The target is an alkaline shock protein.

Target sequence: MVQALNHEELGQVEVAPEVLGVIASIAASEVEGVVDMHGTFYNALAEKFGRVNYTKGVKIDMINDAIVVDVYVTVAYGKAIPLVAEAVQENVQSTIYTMTNLDIREVNIHVVDIQIVKHA

Starting nanobody, numbered sequentially along the chain: EVQLVESGGGLVEAGGSLRLSCVASGLTSSIKAMAWFRQVPGQEREFVSHIIVLSGRTYYADSVKGRFTISRDNAKNAMYLQMNELKPDDTAVYYCAALRRIGLPRLSPDSVDFWGQGTQVTVSS

Computed backbone of the complex, before any changes:
Amino acid sequence: MVQALNHEELGQVEVAPEVLGVIASIAASEVEGVVDMHGTFYNALAEKFGRVNYTKGVKIDMINDAIVVDVYVTVAYGKAIPLVAEAVQENVQSTIYTMTNLDIREVNIHVVDIQIVKHA
Amino acid sequence: EVQLVESGGGLVEAGGSLRLSCVASGLTSSIKAMAWFRQVPGQEREFVSHIIVLSGRTYYADSVKGRFTISRDNAKNAMYLQMNELKPDDTAVYYCAALRRIGLPRLSPDSVDFWGQGTQVTVSS
Repeated sequence: MVQALNHEELGQVEVAPEVLGVIASIAASEVEGVVDMHGTFYNALAEKFGRVNYTKGVKIDMINDAIVVDVYVTVAYGKAIPLVAEAVQENVQSTIYTMTNLDIREVNIHVVDIQIVKHA
Repeated sequence: EVQLVESGGGLVEAGGSLRLSCVASGLTSSIKAMAWFRQVPGQEREFVSHIIVLSGRTYYADSVKGRFTISRDNAKNAMYLQMNELKPDDTAVYYCAALRRIGLPRLSPDSVDFWGQGTQVTVSS
């Protein structure tokens, strides 16, 4: 469990890593140029609250009390990969912050495939 | 459906300023980003600036950076473009645009889901 809000007035609010994974997956898929979320999974080394949590194309890990997000995406052919990756990083970080008040230490983007997207 | 209505265009002398406004209505909760484009007759619509609704991050075309400022009022579903130090080359029809997806820093017109009707900006020398 990740403590999202530390408002001492009413108690604690905790957010499951799986919820962070869902938020991150949706935020990444909102970015133009992201075709699909690709589920490549590997375990991160454990820490205090630590187990690796997977949601489609996202891995959430706790390392030294910091939240690390790994995002695995397929990018549309013809899009500038560095720009797509930057937009994903920014949208994931800001969406998690807005929804949970958690600051993410790092968002790592893994472009694992390129696909041609046809529009009718 | 989202409808976008621009205002604030007009005639201004070089070096002057104008402030464009765009008000969104309809299914505005679907909007993730809003943008300004401009078009000179016979040319494609050119990206000017855009703003991400959630984060407030802003992006500008190189030709307007430092002179134009995009902003948004979430309560009014309104977006603004403050245009300073206007040049004759800024003469165009300016379009408000809205996107259901987070666009890349330099938007293509193909990324836009909803367009306004446009407002004329004319900069005289």

Every structure and binding effect here is computed, and none is measured.

## Mutant 1: Ile102→Pro

The prediction for Ile102→Pro, in the binder's CDR3, is that binding is down. In the parent, the best design so far, Ile102 makes backbone-to-backbone hydrogen bonds with target Glu30 and Glu32 and rests against Glu30, Val31 and Asn91. The mutant cannot be placed reliably. Proline lacks an amide hydrogen and restricts the backbone, which probably disrupts this pairing.

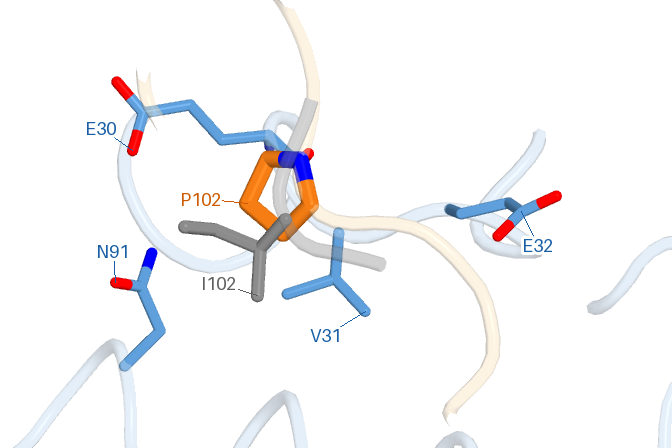
Ile102→Pro laid onto the parent's pose, with the old side chain gray, the new one orange and target Glu30, Val31, Glu32 and Asn91 blue. The close-ups each come from a single predicted structure, whose polar contacts are dashed; the text goes by what most predictions agree on, which may be fewer bonds.

## Mutant 2: Arg57→Asn

For Arg57→Asn, in CDR2, predicted binding is steady. Arginine lies against target Glu90 and forms a salt bridge with it, while asparagine instead hydrogen-bonds to target Ser94. One polar contact seems to compensate for the other, and the parent keeps arginine.

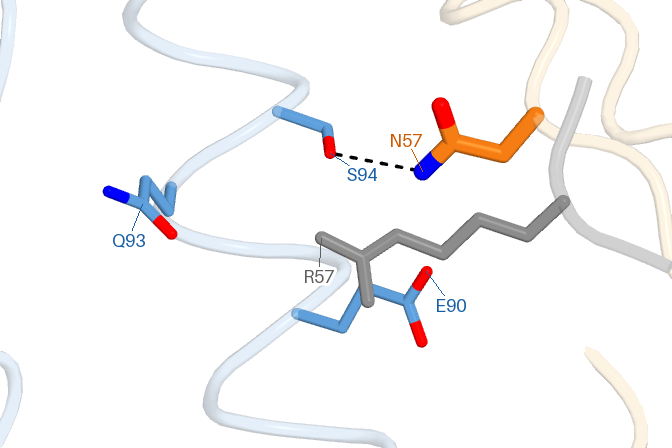
Arg57→Asn with target Glu90, Gln93 and Ser94.

## Mutant 3: Leu54→Gly

Leu54→Gly, in CDR2, makes essentially no difference to modelled complex formation. Leucine covers target Thr95 and Thr98, whereas glycine only grazes Ser94. A new salt bridge between binder Arg57 and target Glu86 may offset the lost packing. The edit is not kept.

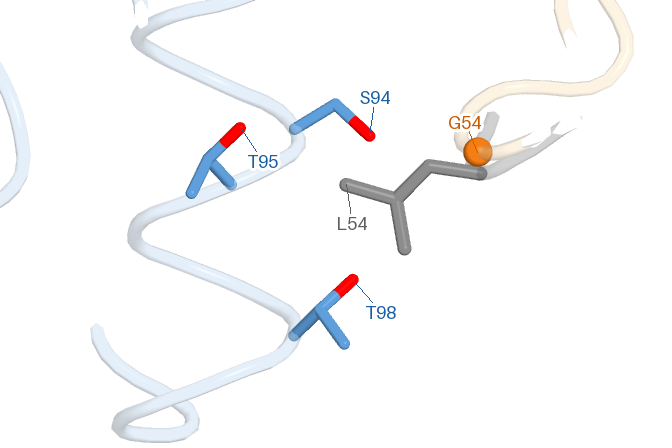
Leu54→Gly with target Ser94, Thr95 and Thr98.

## Mutant 4: Arg57→Phe

With Arg57→Phe, binding is expected to be compromised. The parent's salt bridge to target Glu90 is no longer possible, and the mutant's position is uncertain. Since asparagine is tolerated here, the likely problem is a ring with no polar group to offer Glu90 or Ser94.

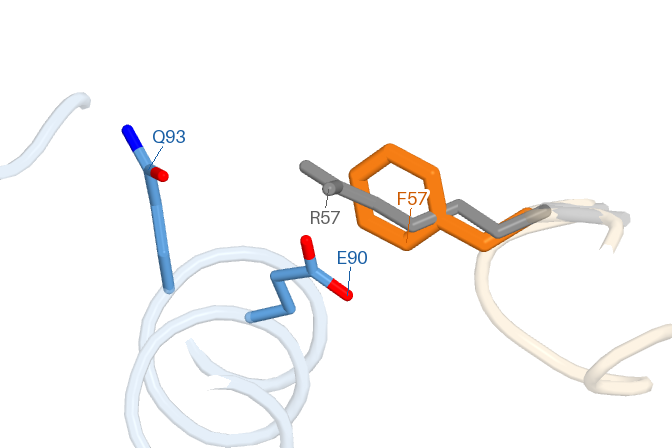
Arg57→Phe with target Glu90 and Gln93.

## Mutant 5: Leu107→Arg

For predicted binding, Leu107→Arg in CDR3 is detrimental. Leucine has no consistent contact with the target, and the mutant gives no dependable complex, so contacts do not explain the loss. Leucine might help support the loop's shape.

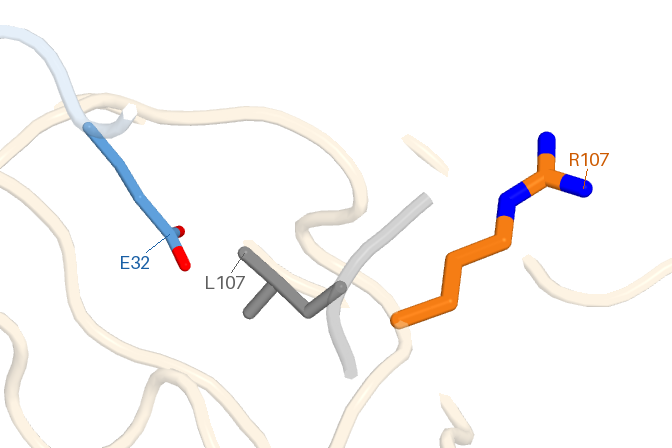
Leu107→Arg with target Glu32.

## Mutant 6: Ser111→Asp

After Ser111→Asp, in CDR3, computed affinity holds. Serine's hydrogen bond to target Glu32 gives way to two negative charges close together. However, binder Arg101 gains a salt bridge to the same glutamate, which may balance the repulsion. The parent retains serine.

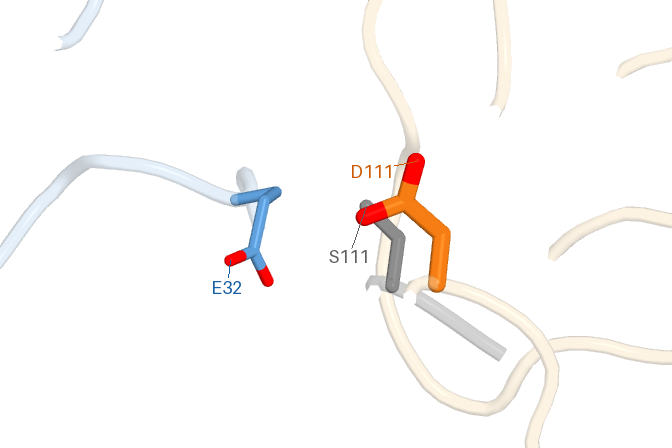
Ser111→Asp with target Glu32.

## Mutant 7: Ser111→His

The call for Ser111→His is that predicted binding is down. Serine hydrogen-bonds to target Glu32, but with histidine no clear binding arrangement emerges. Given that the smaller aspartate is tolerated, the ring may be too bulky.

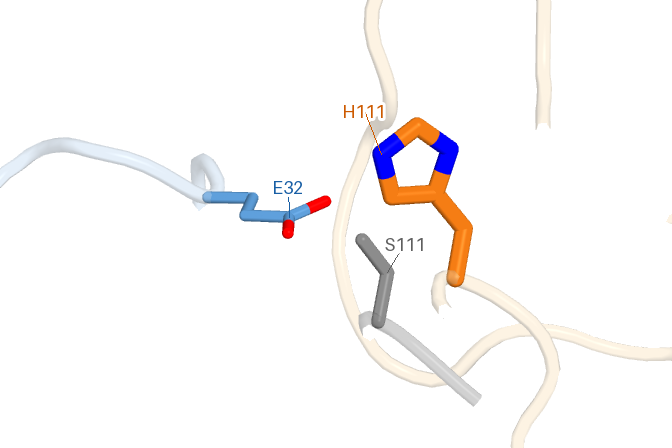
Ser111→His with target Glu32.

## Mutant 8: Arg101→His

For Arg101→His, in CDR3, modelled binding is lower. Arginine hydrogen-bonds to the backbone of target Ser29, Val31 and Val34, where a helix runs into a loop. The mutant's contacts cannot be assigned with confidence. Histidine is shorter and has fewer hydrogen-bond donors, so it probably cannot span these groups.

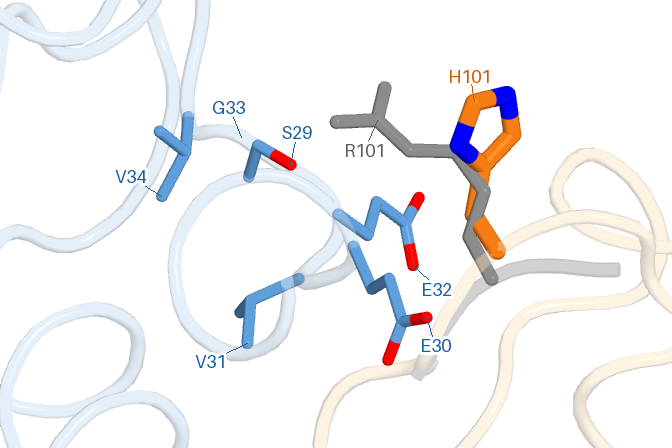
Arg101→His with target Ser29 through Val34.

## Mutant 9: Arg101→Trp

The predicted consequence of Arg101→Trp for complex formation is a loss. No trustworthy arrangement replaces arginine's bonds to the target backbone. Tryptophan is large but has a single side-chain donor, suggesting that the site depends on arginine's charged guanidinium group more than on bulk.

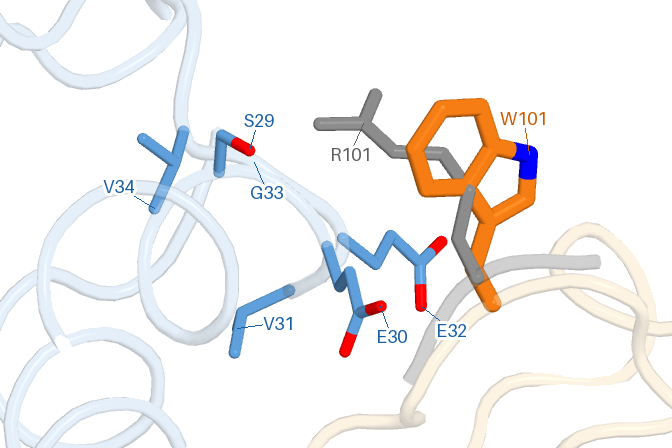
Arg101→Trp with target Ser29 through Val34.

## Mutant 10: Ser111→Tyr

Ser111→Tyr is expected to compromise binding. The mutant's placement is unresolved. Tyrosine keeps a hydroxyl, but carries it beyond a large ring, probably too far out to reproduce serine's hydrogen bond to target Glu32.

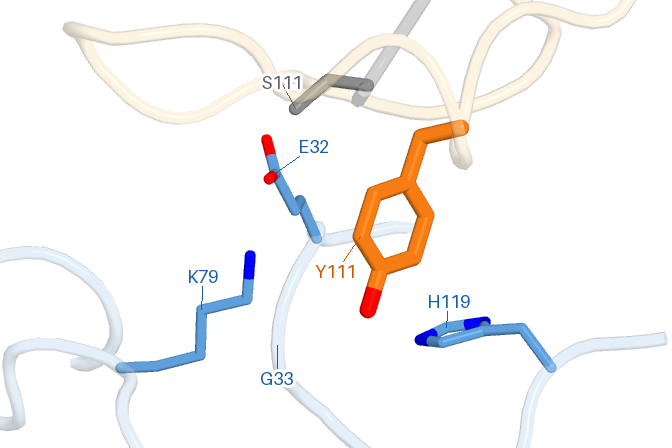
Ser111→Tyr with target Glu32, Gly33, Lys79 and His119.

## Mutant 11: Ser111→Arg

For computed binding, Ser111→Arg is detrimental. Arginine could in principle turn serine's hydrogen bond with target Glu32 into a salt bridge, yet no convincing complex results. All three large replacements fare worse than aspartate, so size appears to matter more than charge here. The parent is still the starting design.

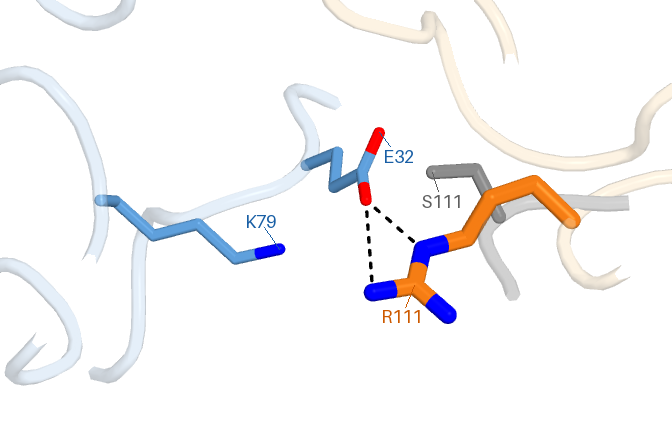
Ser111→Arg with target Glu32 and Lys79.

## Mutant 12: Leu54→Phe

As a result of Leu54→Phe, predicted affinity increases. Phenylalanine keeps leucine's contacts with target Thr95 and Thr98 and also reaches Met99. Threonine methyl groups and a methionine side chain form a nonpolar patch that the broad ring plausibly covers better. Nearby, binder Ser55 now rests against target Ser94, and binder Tyr59 against target Glu90. This mutant becomes the parent.

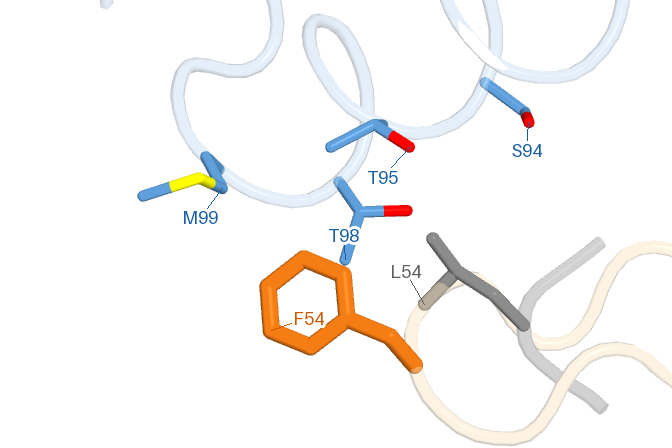
Leu54→Phe with target Ser94, Thr95, Thr98 and Met99.

## Mutant 13: Ile102→Val

The prediction for Ile102→Val is that binding is up. Valine preserves the backbone hydrogen bonds to target Glu30 and Glu32 and the packing against Glu30 and Val31. It also touches target Asn91, a contact that isoleucine makes in the starting design but lacks in this parent. Valine has the same branching next to the backbone with one carbon fewer, and may simply fit more snugly. The edit is carried forward with Phe54.

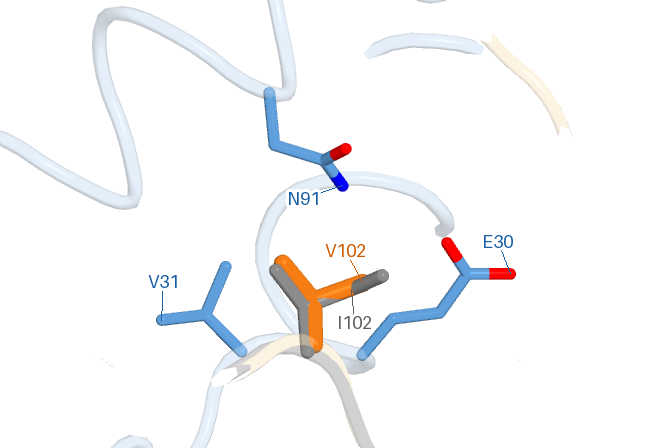
Ile102→Val with target Glu30, Val31 and Asn91.

## Mutant 14: Val102→Pro

For Val102→Pro, modelled binding is far lower. Where valine pairs with the backbone of target Glu30 and Glu32, proline leaves the complex poorly defined. As in mutant 1, the missing amide hydrogen and constrained backbone are the likely causes. Valine stays.

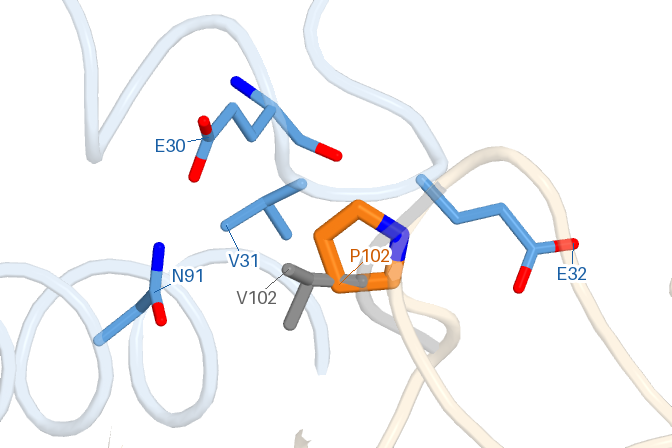
Val102→Pro laid onto the parent's pose, with target Glu30, Val31, Glu32 and Asn91.

## Mutant 15: Ser55→His

Ser55→His, in CDR2, brings a predicted gain in complex formation. Serine only rests against target Ser94. Histidine keeps that contact, extends to Thr95 and hydrogen-bonds to Asn91, while binder Arg57 gains a hydrogen bond to target Ser94. A ring that can both pack and hydrogen-bond seems well suited to this polar stretch of helix. This mutant becomes the parent.

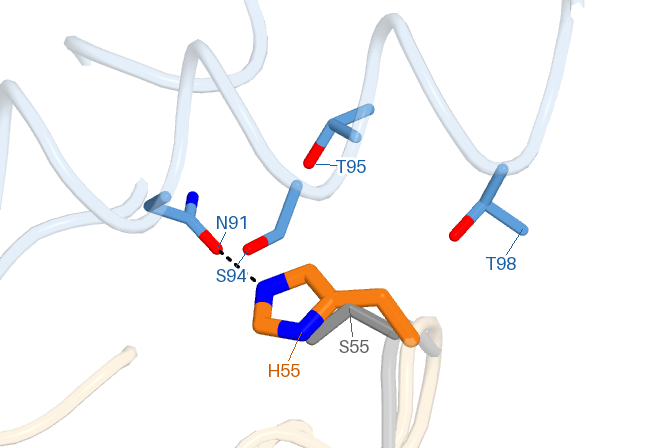
Ser55→His with target Asn91, Ser94, Thr95 and Thr98.

## Mutant 16: Leu104→Ser

With Leu104→Ser, in CDR3, binding is expected to be compromised. Leucine sits against target Leu83 and Val84, whereas serine only brushes these two and Ala87. A small polar side chain probably leaves this hydrophobic patch poorly covered. The edit is dropped.

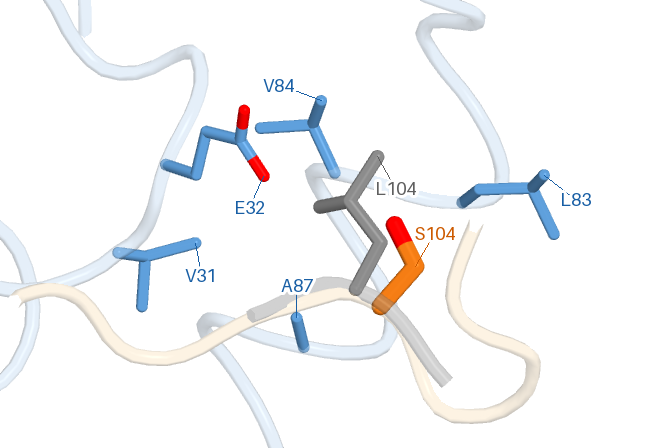
Leu104→Ser with target Val31, Glu32, Leu83, Val84 and Ala87.

## The resulting design

Mutant 15 is the best overall. It combines Leu54→Phe, Ser55→His and Ile102→Val, and its predicted binding is far better than the starting nanobody's, with a confidently modelled interface.

Final sequence: EVQLVESGGGLVEAGGSLRLSCVASGLTSSIKAMAWFRQVPGQEREFVSHIIVFHGRTYYADSVKGRFTISRDNAKNAMYLQMNELKPDDTAVYYCAALRRVGLPRLSPDSVDFWGQGTQVTVSS

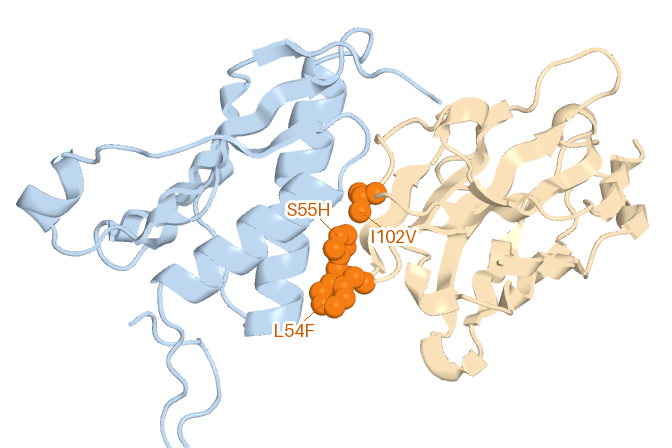
The whole final complex, with the target pale blue, the binder pale orange and the side chains of binder Phe54, His55 and Val102 as orange spheres.

## What the predictions favor

Along target Ser29 to Val34, the predictions favor a CDR3 that bonds to the backbone. Binder position 101 does best with arginine, and position 102 with a compact branched residue that retains its amide hydrogen, valine ahead of isoleucine. Binder position 111, beside target Glu32, favors a small side chain. Binder Lys32 adds a salt bridge to target Glu30, though no edit tests it.

Along the target helix from Leu83 to Met99, they favor nonpolar contacts at the ends and polar ones between. Binder Leu104 covers the Leu83 end and aromatic Phe54 the Met99 end. In the middle, binder His55, Arg57 and Tyr59 hydrogen-bond to target Asn91, Ser94 and Glu90, respectively.

In the binder, the predictions argue against proline at 102, histidine or tryptophan at 101, bulky residues at 111, phenylalanine at 57, serine at 104 and arginine at 107.